The target is an HSR1-related GTP-binding protein from Mahella, or possibly one domain of it: MVMKTCVLIGKPNVGKTLLLLNLAKFLGNKTIKLHFINADGNSMAKVYDIEVAKHYLCNRQPFSTMGIQWARINVGRQYIELVDTTGLTNDMPEAIDLRSAMAQTIIFIKNASILLHVVDASALSSQTLPIDDIDTVLSDTFGRNDNYLMLVNKIDMMDRTDGLSNKVTQAFNVSDDKIIYVSALNKTGFNGIINRINE

The starting design is an 82-residue minibinder: MSLSEIIKEEFEEASEAIRELYDDFREQGRTTSKAALKILAKQLFGSYLRDDEVSDELKEEIKEEFKDILEEFEEEEEEEEE

Modelled complex:
């Protein structure tokens, strides 16, 4: 059987790494084997306690340029590969040597079984998004694909969620059936992700 | 394999992936925006052109490929605006 590859994309700091780790924990794992693809194309793997990985990988500035990291996770009767890509942005940070991470991100997007576009709910406001906003560009390009899902993350950080669905569908022009509202921190909405992967 | 050859193969695979995404979208229909593919291409090629480990010879090849891809996307965009 061909293994499903679920690729997380989105801006930096939208919670992709925490989502990967907490989804694995939600599915019953205490440890996780993370694979890293470094700048010269070699891969390495390391086993972490998930809580330790969260502390190391989520609470530091992750622009240490490890590139792509992924894990094989058991979801029901199948394994999936969950891929955490480098953040996409119009602004290049002072971080150097993003060459390999960008190339690998593009290759994973091309080959994805499921494309999981993570968007930060707390960054959505009544303000108009720029025309070249990366999340808008990603949703315009990929949002009609059958394999696309938008994960609106960080709903736990919002004081109000009134009208959030209208803001999201208006901002990104993506149908409601492709959107899941989640908290990577609290694991809200994770059953929705699992149901879509199992389809 | 030398570092230079690794860098070149990595770039070529990523550039081909952009072209294949474009082709896949065309086979599925013509309504898909190509804006993300333009941004991904600009970010990919820019990251290689700024990298000191990329040889000047390879940078010239990358610039030519960048020009070719962007011209192809713009020609198709004009045809679709009808």
């Amino acid at each position: 059987m061909v293994m499903k590859t679920c690729v997380l994309i989105g801006k930096p700091n939208v919670g992709k790494t925490l989502l990967l780790l907490n989804l694995a924990k939600f599915l019953g794992n205490k440890t996780i084997k993370l694979h890293f693809i470094n700048a010269d194309g070699n891969s390495m793997a390391k086993v972490y306690d998930i809580e330790v990985a969260k502390h190391y990988l989520c609470n530091r500035q992750p622009f240490s340029t490890m590139g792509i990291q992924w894990a094989r996770i058991n979801v029901g009767r199948q394994y999936i590969e969950l891929v955490d890509t480098t953040g996409l942005t119009n602004d290049m940070p002072e971080a150097i040597d993003l060459r390999s991470a960008m190339a690998q991100t593009i290759i994973f997007i091309k080959n994805a079984s499921i494309l999981l576009h993570v968007v930060d709910a707390s960054a959505l406001s009544s303000q108009t998004l720029p025309i070249d906003d990366i999340d808008t560009v990603l949703s315009d390009t990929f949002g009609r694909n059958d394999n696309y899902l938008m994960l609106v993350n960080k709903i736990d950080m919002m004081d109000r969620t009134d009208g959030l669905s209208n803001k999201v569908t208006q901002a990104f022009n993506v149908s409601d059936d492709k959107i899941i509202y989640v908290s990577a921190l609290n694991k809200t909405g994770f059953n929705g992700i699992i149901n879509r992967i199992n389809e | 394999m030398s570092l230079s050859e690794i860098i070149k193969e990595e770039f070529e695979e990523a550039s081909e992936a952009i072209r294949e995404l474009y082709d896949d979208f065309r086979e599925q229909g013509r309504t898909t925006s190509k804006a993300a593919l333009k941004i991904l291409a600009k970010q990919l090629f820019g990251s290689y052109l700024r990298d000191d480990e990329v040889s000047d010879e390879l940078k010239e090849e990358i610039k030519e490929e960048f020009k070719d891809i962007l011209e192809e996307f713009e020609e198709e965009e004009e045809e679709e605006e009808e």

The binder lays two helices across the target's nonpolar Met102, Ala103, Ile106, Ile107, Val137 and Phe142, with acidic side chains meeting the target's Arg99 and Lys110. Every structure here is computed, and each mutation's effect is inferred from those predictions rather than measured. Mutated residues are always the binder's and their contact partners the target's. Each mutant is built from, and compared with, the best design so far.

## Mutant 1

In the first helix, Ile6 has no steady contact, Glu13 touches Ile107, Leu21 rests on Lys110, and Asp24 forms a salt bridge with that lysine. What are Ile6Lys, Glu13Asp, Leu21Tyr and Asp24Ser together likely to do to binding?

Result: Likely diminish it. Tyr21 adds packing on Phe142 and a hydrogen bond to Asn145, but Asp13 only grazes Ile107 and Ser24 loses the bridge. The losses may outweigh the gains.

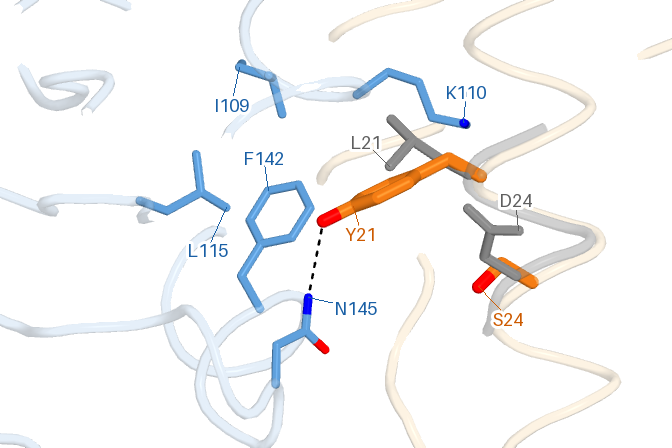
Leu21Tyr and Asp24Ser near Lys110, Phe142 and Asn145, with old side chains gray, new ones orange and target residues blue. Only one of the repeated predictions is pictured each time, with dashes for its possible hydrogen bonds; the text counts only contacts that most of the models share.

## Mutant 2

Glu20 pairs with Lys110, and Glu53 with Arg99. Thr32 brushes Thr141, while Leu44 sits against Met102, Ala103 and Ile106. Should Glu20Gln, Thr32Val, Leu44Tyr and Glu53Asp be avoided as a set?

Result: Yes, predicted binding drops sharply, and no reliable complex emerges. Tyrosine may be too bulky for Leu44's nonpolar patch, though it is not tested alone.

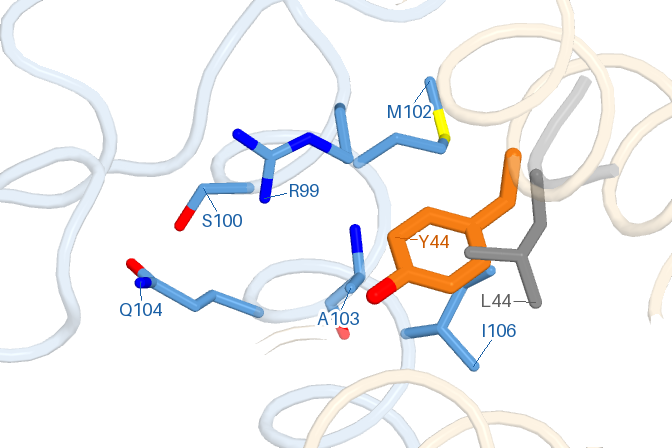
Leu44Tyr, overlaid on the earlier pose, near Met102, Ala103 and Ile106.

## Mutant 3

Glu10 makes a salt bridge with Arg99, hydrogen-bonds to Ser100 and touches Ala103. Is Glu10Gln predicted to be the better binder?

Result: No, predicted worse. Glutamine, similar in shape but neutral, keeps everything except the bridge, suggesting that the charge matters.

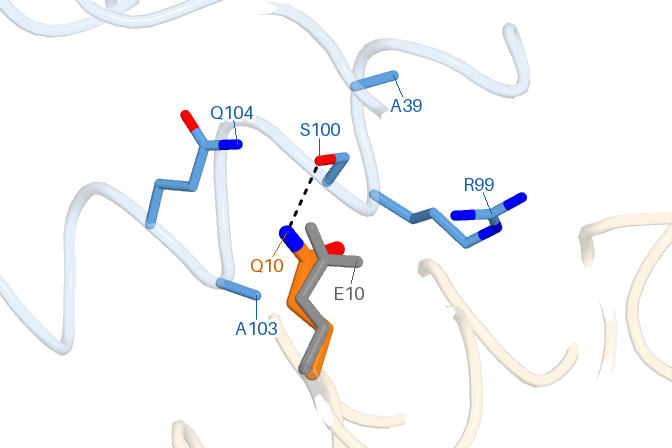
Glu10Gln beside Arg99, Ser100 and Ala103.

## Mutant 4

Leu21 leans on Lys110. Would Leu21Asp help or hurt the interaction?

Result: Hurt badly, in the prediction, leaving the binder's placement uncertain. Despite the nearby lysine, a short, charged side chain probably suits these largely nonpolar surroundings poorly.

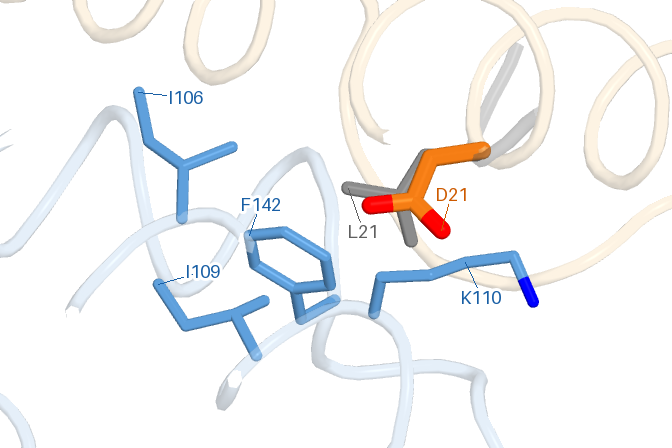
Leu21Asp, overlaid on the earlier pose, among Ile106, Ile109, Lys110 and Phe142.

## Mutant 5

Glu53, in a loop, forms a salt bridge with Arg99. With Glu53Gln, is binding tightened or loosened?

Result: Seemingly neither, as modelled. Gln53 hydrogen-bonds to Arg99, which may suffice while the binder's Glu10 and Asp51 still supply charge.

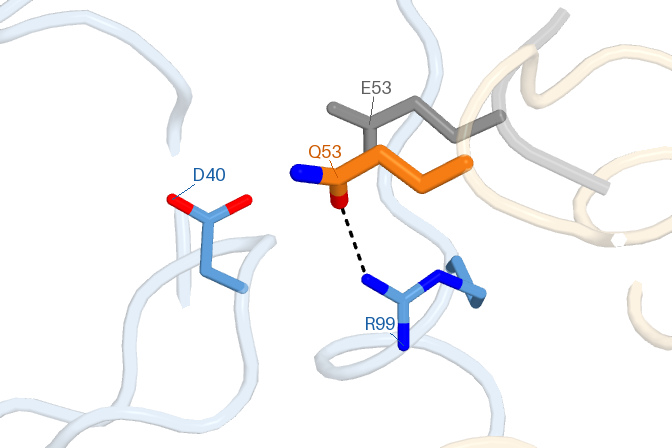
Glu53Gln near Arg99.

## Mutant 6

Thr31, in the second helix, only skims Arg144. What is Thr31Ser likely to do to binding?

Result: Likely nothing. Serine makes no lasting contact, but there is apparently little to lose.

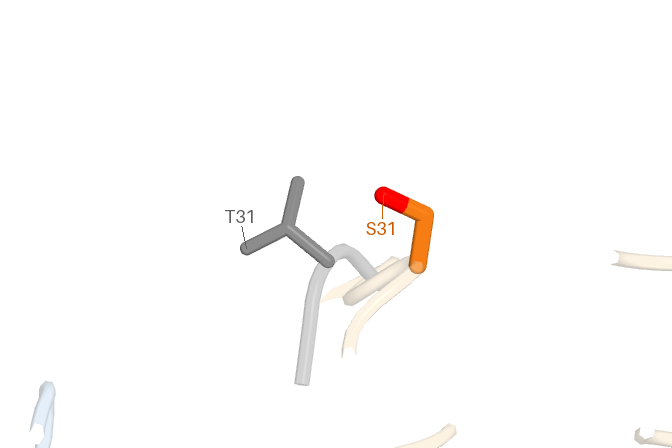
Thr31Ser, with no target residue close enough to draw.

## Mutant 7

Glu10 engages Arg99 and Ser100, Phe25 covers Thr141 and Phe142, Ala35 touches Val137, and Leu40 meets Leu88 and Ile106. Should the combination of Glu10Ser, Phe25Val, Ala35Trp and Leu40Ile be avoided?

Result: Yes, predicted binding falls steeply, with no dependable arrangement. Removing Glu10's charge already carries a cost, and reshaping three packing residues may compound it.

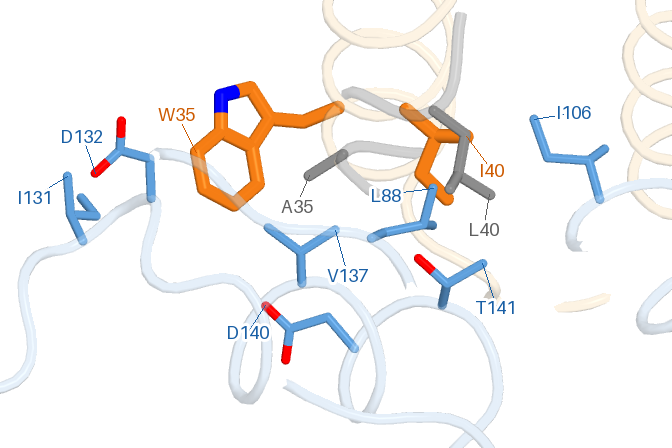
Leu40Ile and Ala35Trp near Leu88, Ile106 and Val137.

## Mutant 8

Ala14 touches Ala103 and Ile107, and Glu20 pairs with Lys110. Ala35 and Ala36 meet Val137, with Ala36 also contacting Leu138 and Thr141. Is a mutant carrying Ala14Val, Glu20Phe, Ala35Leu and Ala36Ser predicted to bind better?

Result: No, predicted comparable. Val14 trades Ile107 for Ile106, Leu35 reaches Ile131, and Ser36 hydrogen-bonds to Thr141. Phe20 keeps the packing but loses the bridge. Gains and losses may cancel.

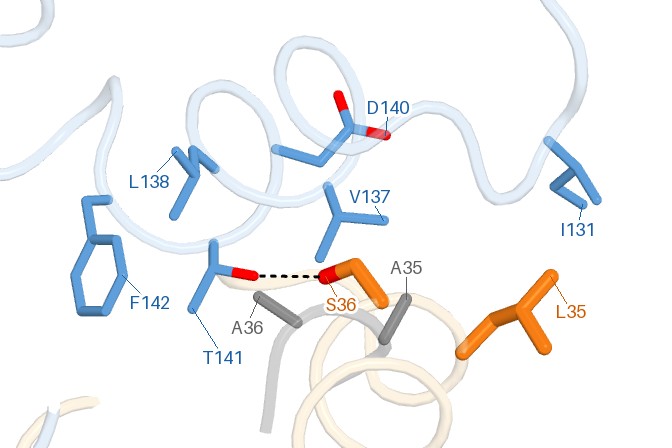
Ala36Ser and Ala35Leu near Ile131, Val137 and Thr141.

## Mutant 9

Leu21's one steady partner is Lys110. Would Leu21Met help or hurt the interaction?

Result: Help, by the prediction, and this becomes the best design so far. Met21 contacts Ile109 and Phe142 as well as Lys110. Flexible and nonpolar, it plausibly fits where charged aspartate or rigid tyrosine struggles.

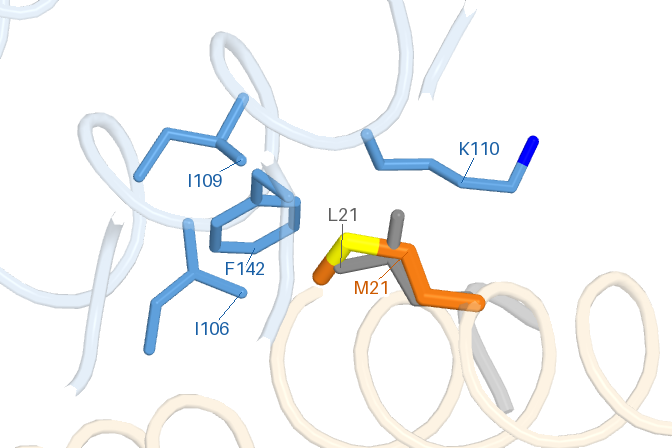
Leu21Met among Ile109, Lys110 and Phe142.

## Mutant 10

Glu20 pairs with Lys110, and Leu40 now touches Ile106 and Ile109. Ser47 and Asp51 both meet Arg99, the latter through a salt bridge. With Glu20Tyr, Leu40Phe, Ser47Gln and Asp51Asn, is binding tightened or loosened?

Result: Greatly loosened, by the look of the prediction. The binder shifts, both bridges vanish, and Gln47 leaves Arg99. Phe40 touches a broad patch including Leu88, Ile134 and Phe142, but its bulk may displace the helix. Extra contacts need not mean a better fit.

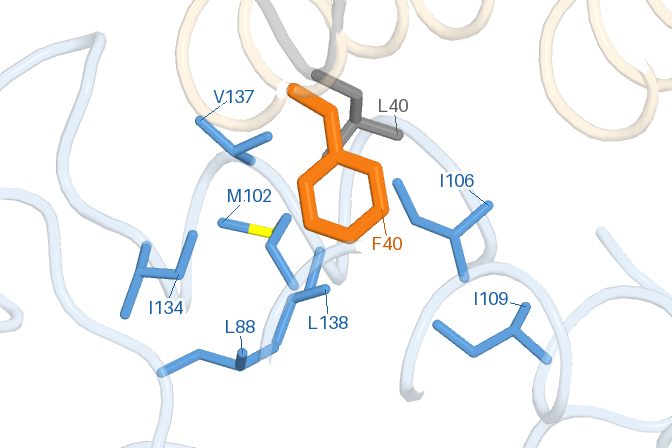
Leu40Phe near Leu88, Ile106 and Ile134, with the old binder overlaid on the new pose.

## Mutant 11

Thr32 lightly touches Asp140 and Arg144. What is Thr32Gln likely to do to binding?

Result: Likely nothing. Gln32 hydrogen-bonds to Thr141's backbone, but the binder's Arg30 loses its own bond there, perhaps an even exchange.

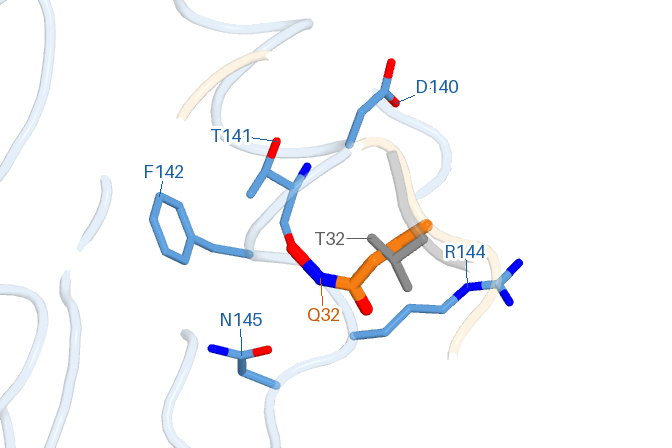
Thr32Gln near Asp140, Thr141 and Arg144.

## Mutant 12

Ala35 rests against Val137. Should Ala35Arg be avoided?

Result: Not necessarily; it is predicted to be neutral. Arg35 keeps Val137, adding a salt bridge with Asp140 and a hydrogen bond to Ile131's backbone. These contacts leave the lack of gain unexplained.

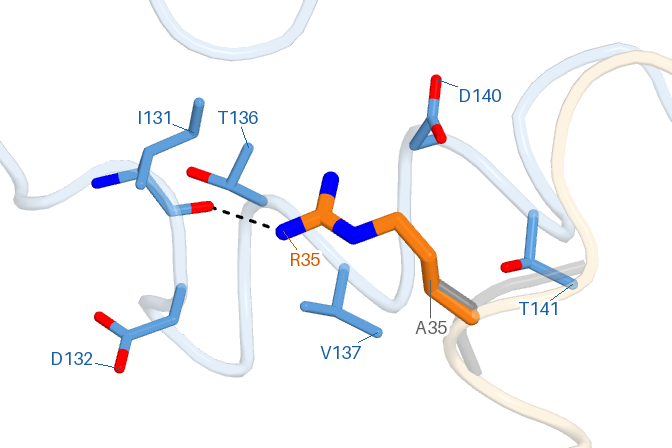
Ala35Arg near Ile131, Val137 and Asp140.

## Mutant 13

Gln43, in the second helix, hydrogen-bonds to Thr89's backbone and touches Met92 and Met102. Is Gln43Arg predicted to be the better binder?

Result: Yes, predicted better, so it joins Leu21Met in the best design so far. Arg43 gives up Met92, packs against Met102 and Ile134, and hydrogen-bonds to the backbones of both Thr89 and Asp132. Its length and multiple donors probably let it span two target loops.

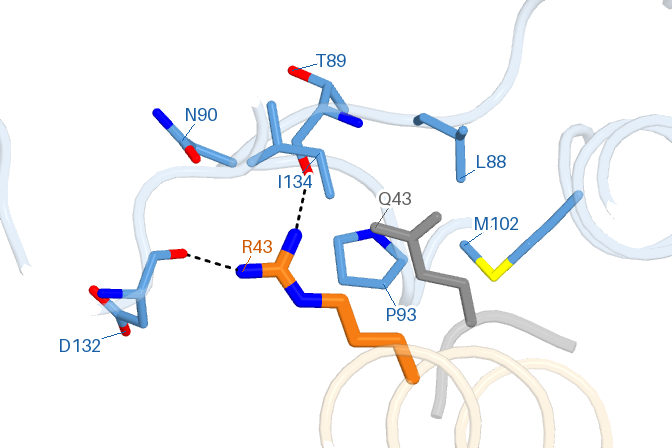
Gln43Arg near Thr89, Met102, Asp132 and Ile134.

## Mutant 14

Asp52, in a loop, has no regular partner. Would Asp52Pro help or hurt the interaction?

Result: Neither, really, as computed. Pro52 also stays off the target, and the loop apparently tolerates its rigidity.

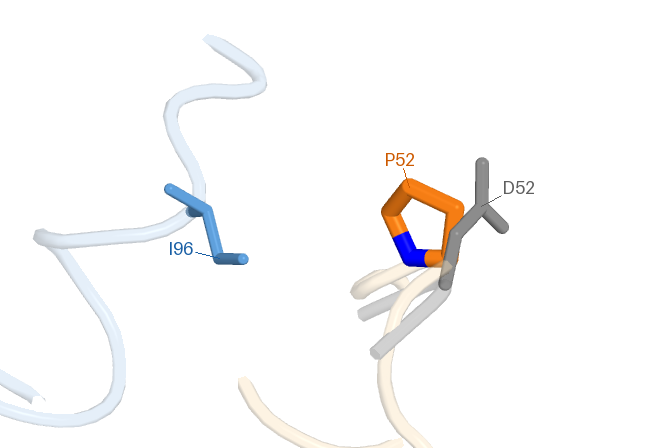
Asp52Pro near Ile96.

## Mutant 15

Gly46 and Leu49 make no steady contact. Tyr48 lies against Arg99 and Ala103, while Asp51 touches Ile96 and pairs with Arg99. With Gly46Met, Tyr48Phe, Leu49Met and Asp51Ser, is binding tightened or loosened?

Result: Tightened, by the look of the prediction, and all four enter the best design so far. Phe48 keeps tyrosine's contacts, Ser51 swaps its partners for a hydrogen bond to Asp97, and neither methionine engages the target. Removing an acid near Asp97 could help, as could replacing a helical glycine, but no mutation is isolated.

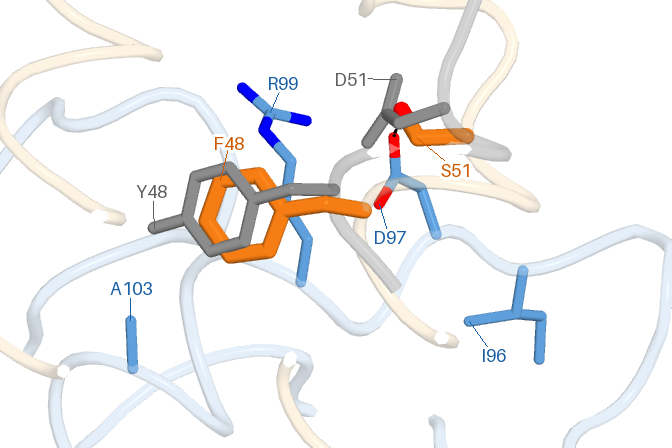
Tyr48Phe and Asp51Ser near Asp97, Arg99 and Ala103.

## Mutant 16

Glu20 still packs against Lys110 and forms a salt bridge with it. What is Glu20Tyr alone likely to do to binding?

Result: Likely nothing, and Glu20 stays. Tyr20 retains the packing, so the bridge seems dispensable. Mutant 10's decline therefore probably involves its other mutations.

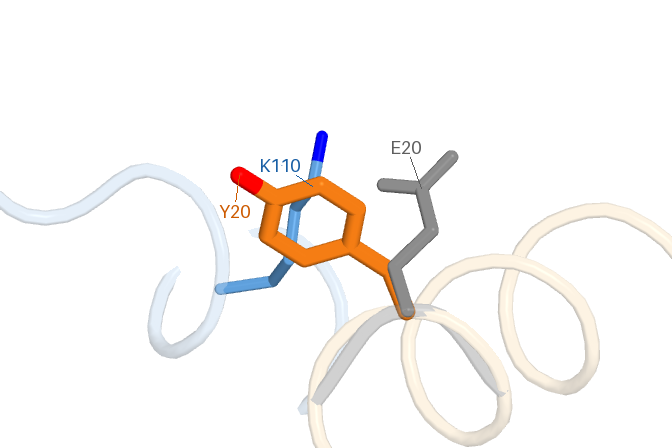
Glu20Tyr beside Lys110.

## What the target wants

The best design overall is mutant 15, carrying Leu21Met, Gln43Arg, Gly46Met, Tyr48Phe, Leu49Met and Asp51Ser: MSLSEIIKEEFEEASEAIREMYDDFREQGRTTSKAALKILAKRLFMSFMRSDEVSDELKEEIKEEFKDILEEFEEEEEEEEE

Its modelled interface is confident, and it is predicted to bind far better than the starting design.

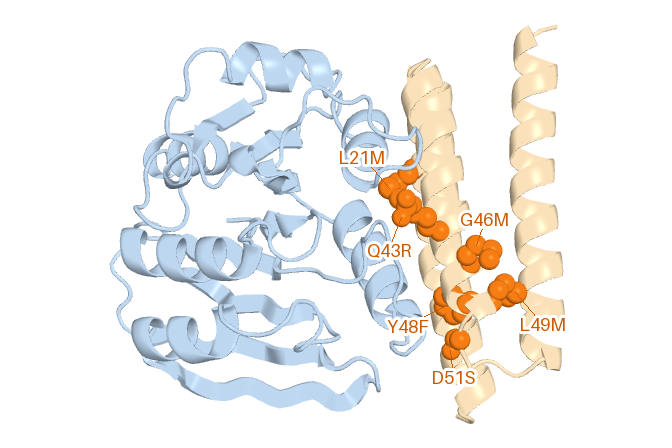
The final complex, target pale blue and binder pale orange, with changed side chains as orange spheres.

The predictions most clearly favor an acid at binder position 10 facing Arg99, a flexible nonpolar methionine at 21 against Lys110 and Phe142, and arginine at 43 reaching the backbones of Thr89 and Asp132. Phe48 against Arg99 and Ser51 beside Asp97 are favored only as part of a group. The binder's Phe25, Leu40 and Leu44 supply nonpolar packing, Phe25 and Leu40 on Phe142 and Leu44 on Met102, Ala103 and Ile106.

Binder positions 20, 31, 32, 35, 52 and 53 tolerate substitution with little predicted effect. The predictions argue against neutralizing Glu10 or placing aspartate at 21 and, less certainly because other mutations accompany them, against shrinking Phe25 or putting aromatic rings at 40 and 44.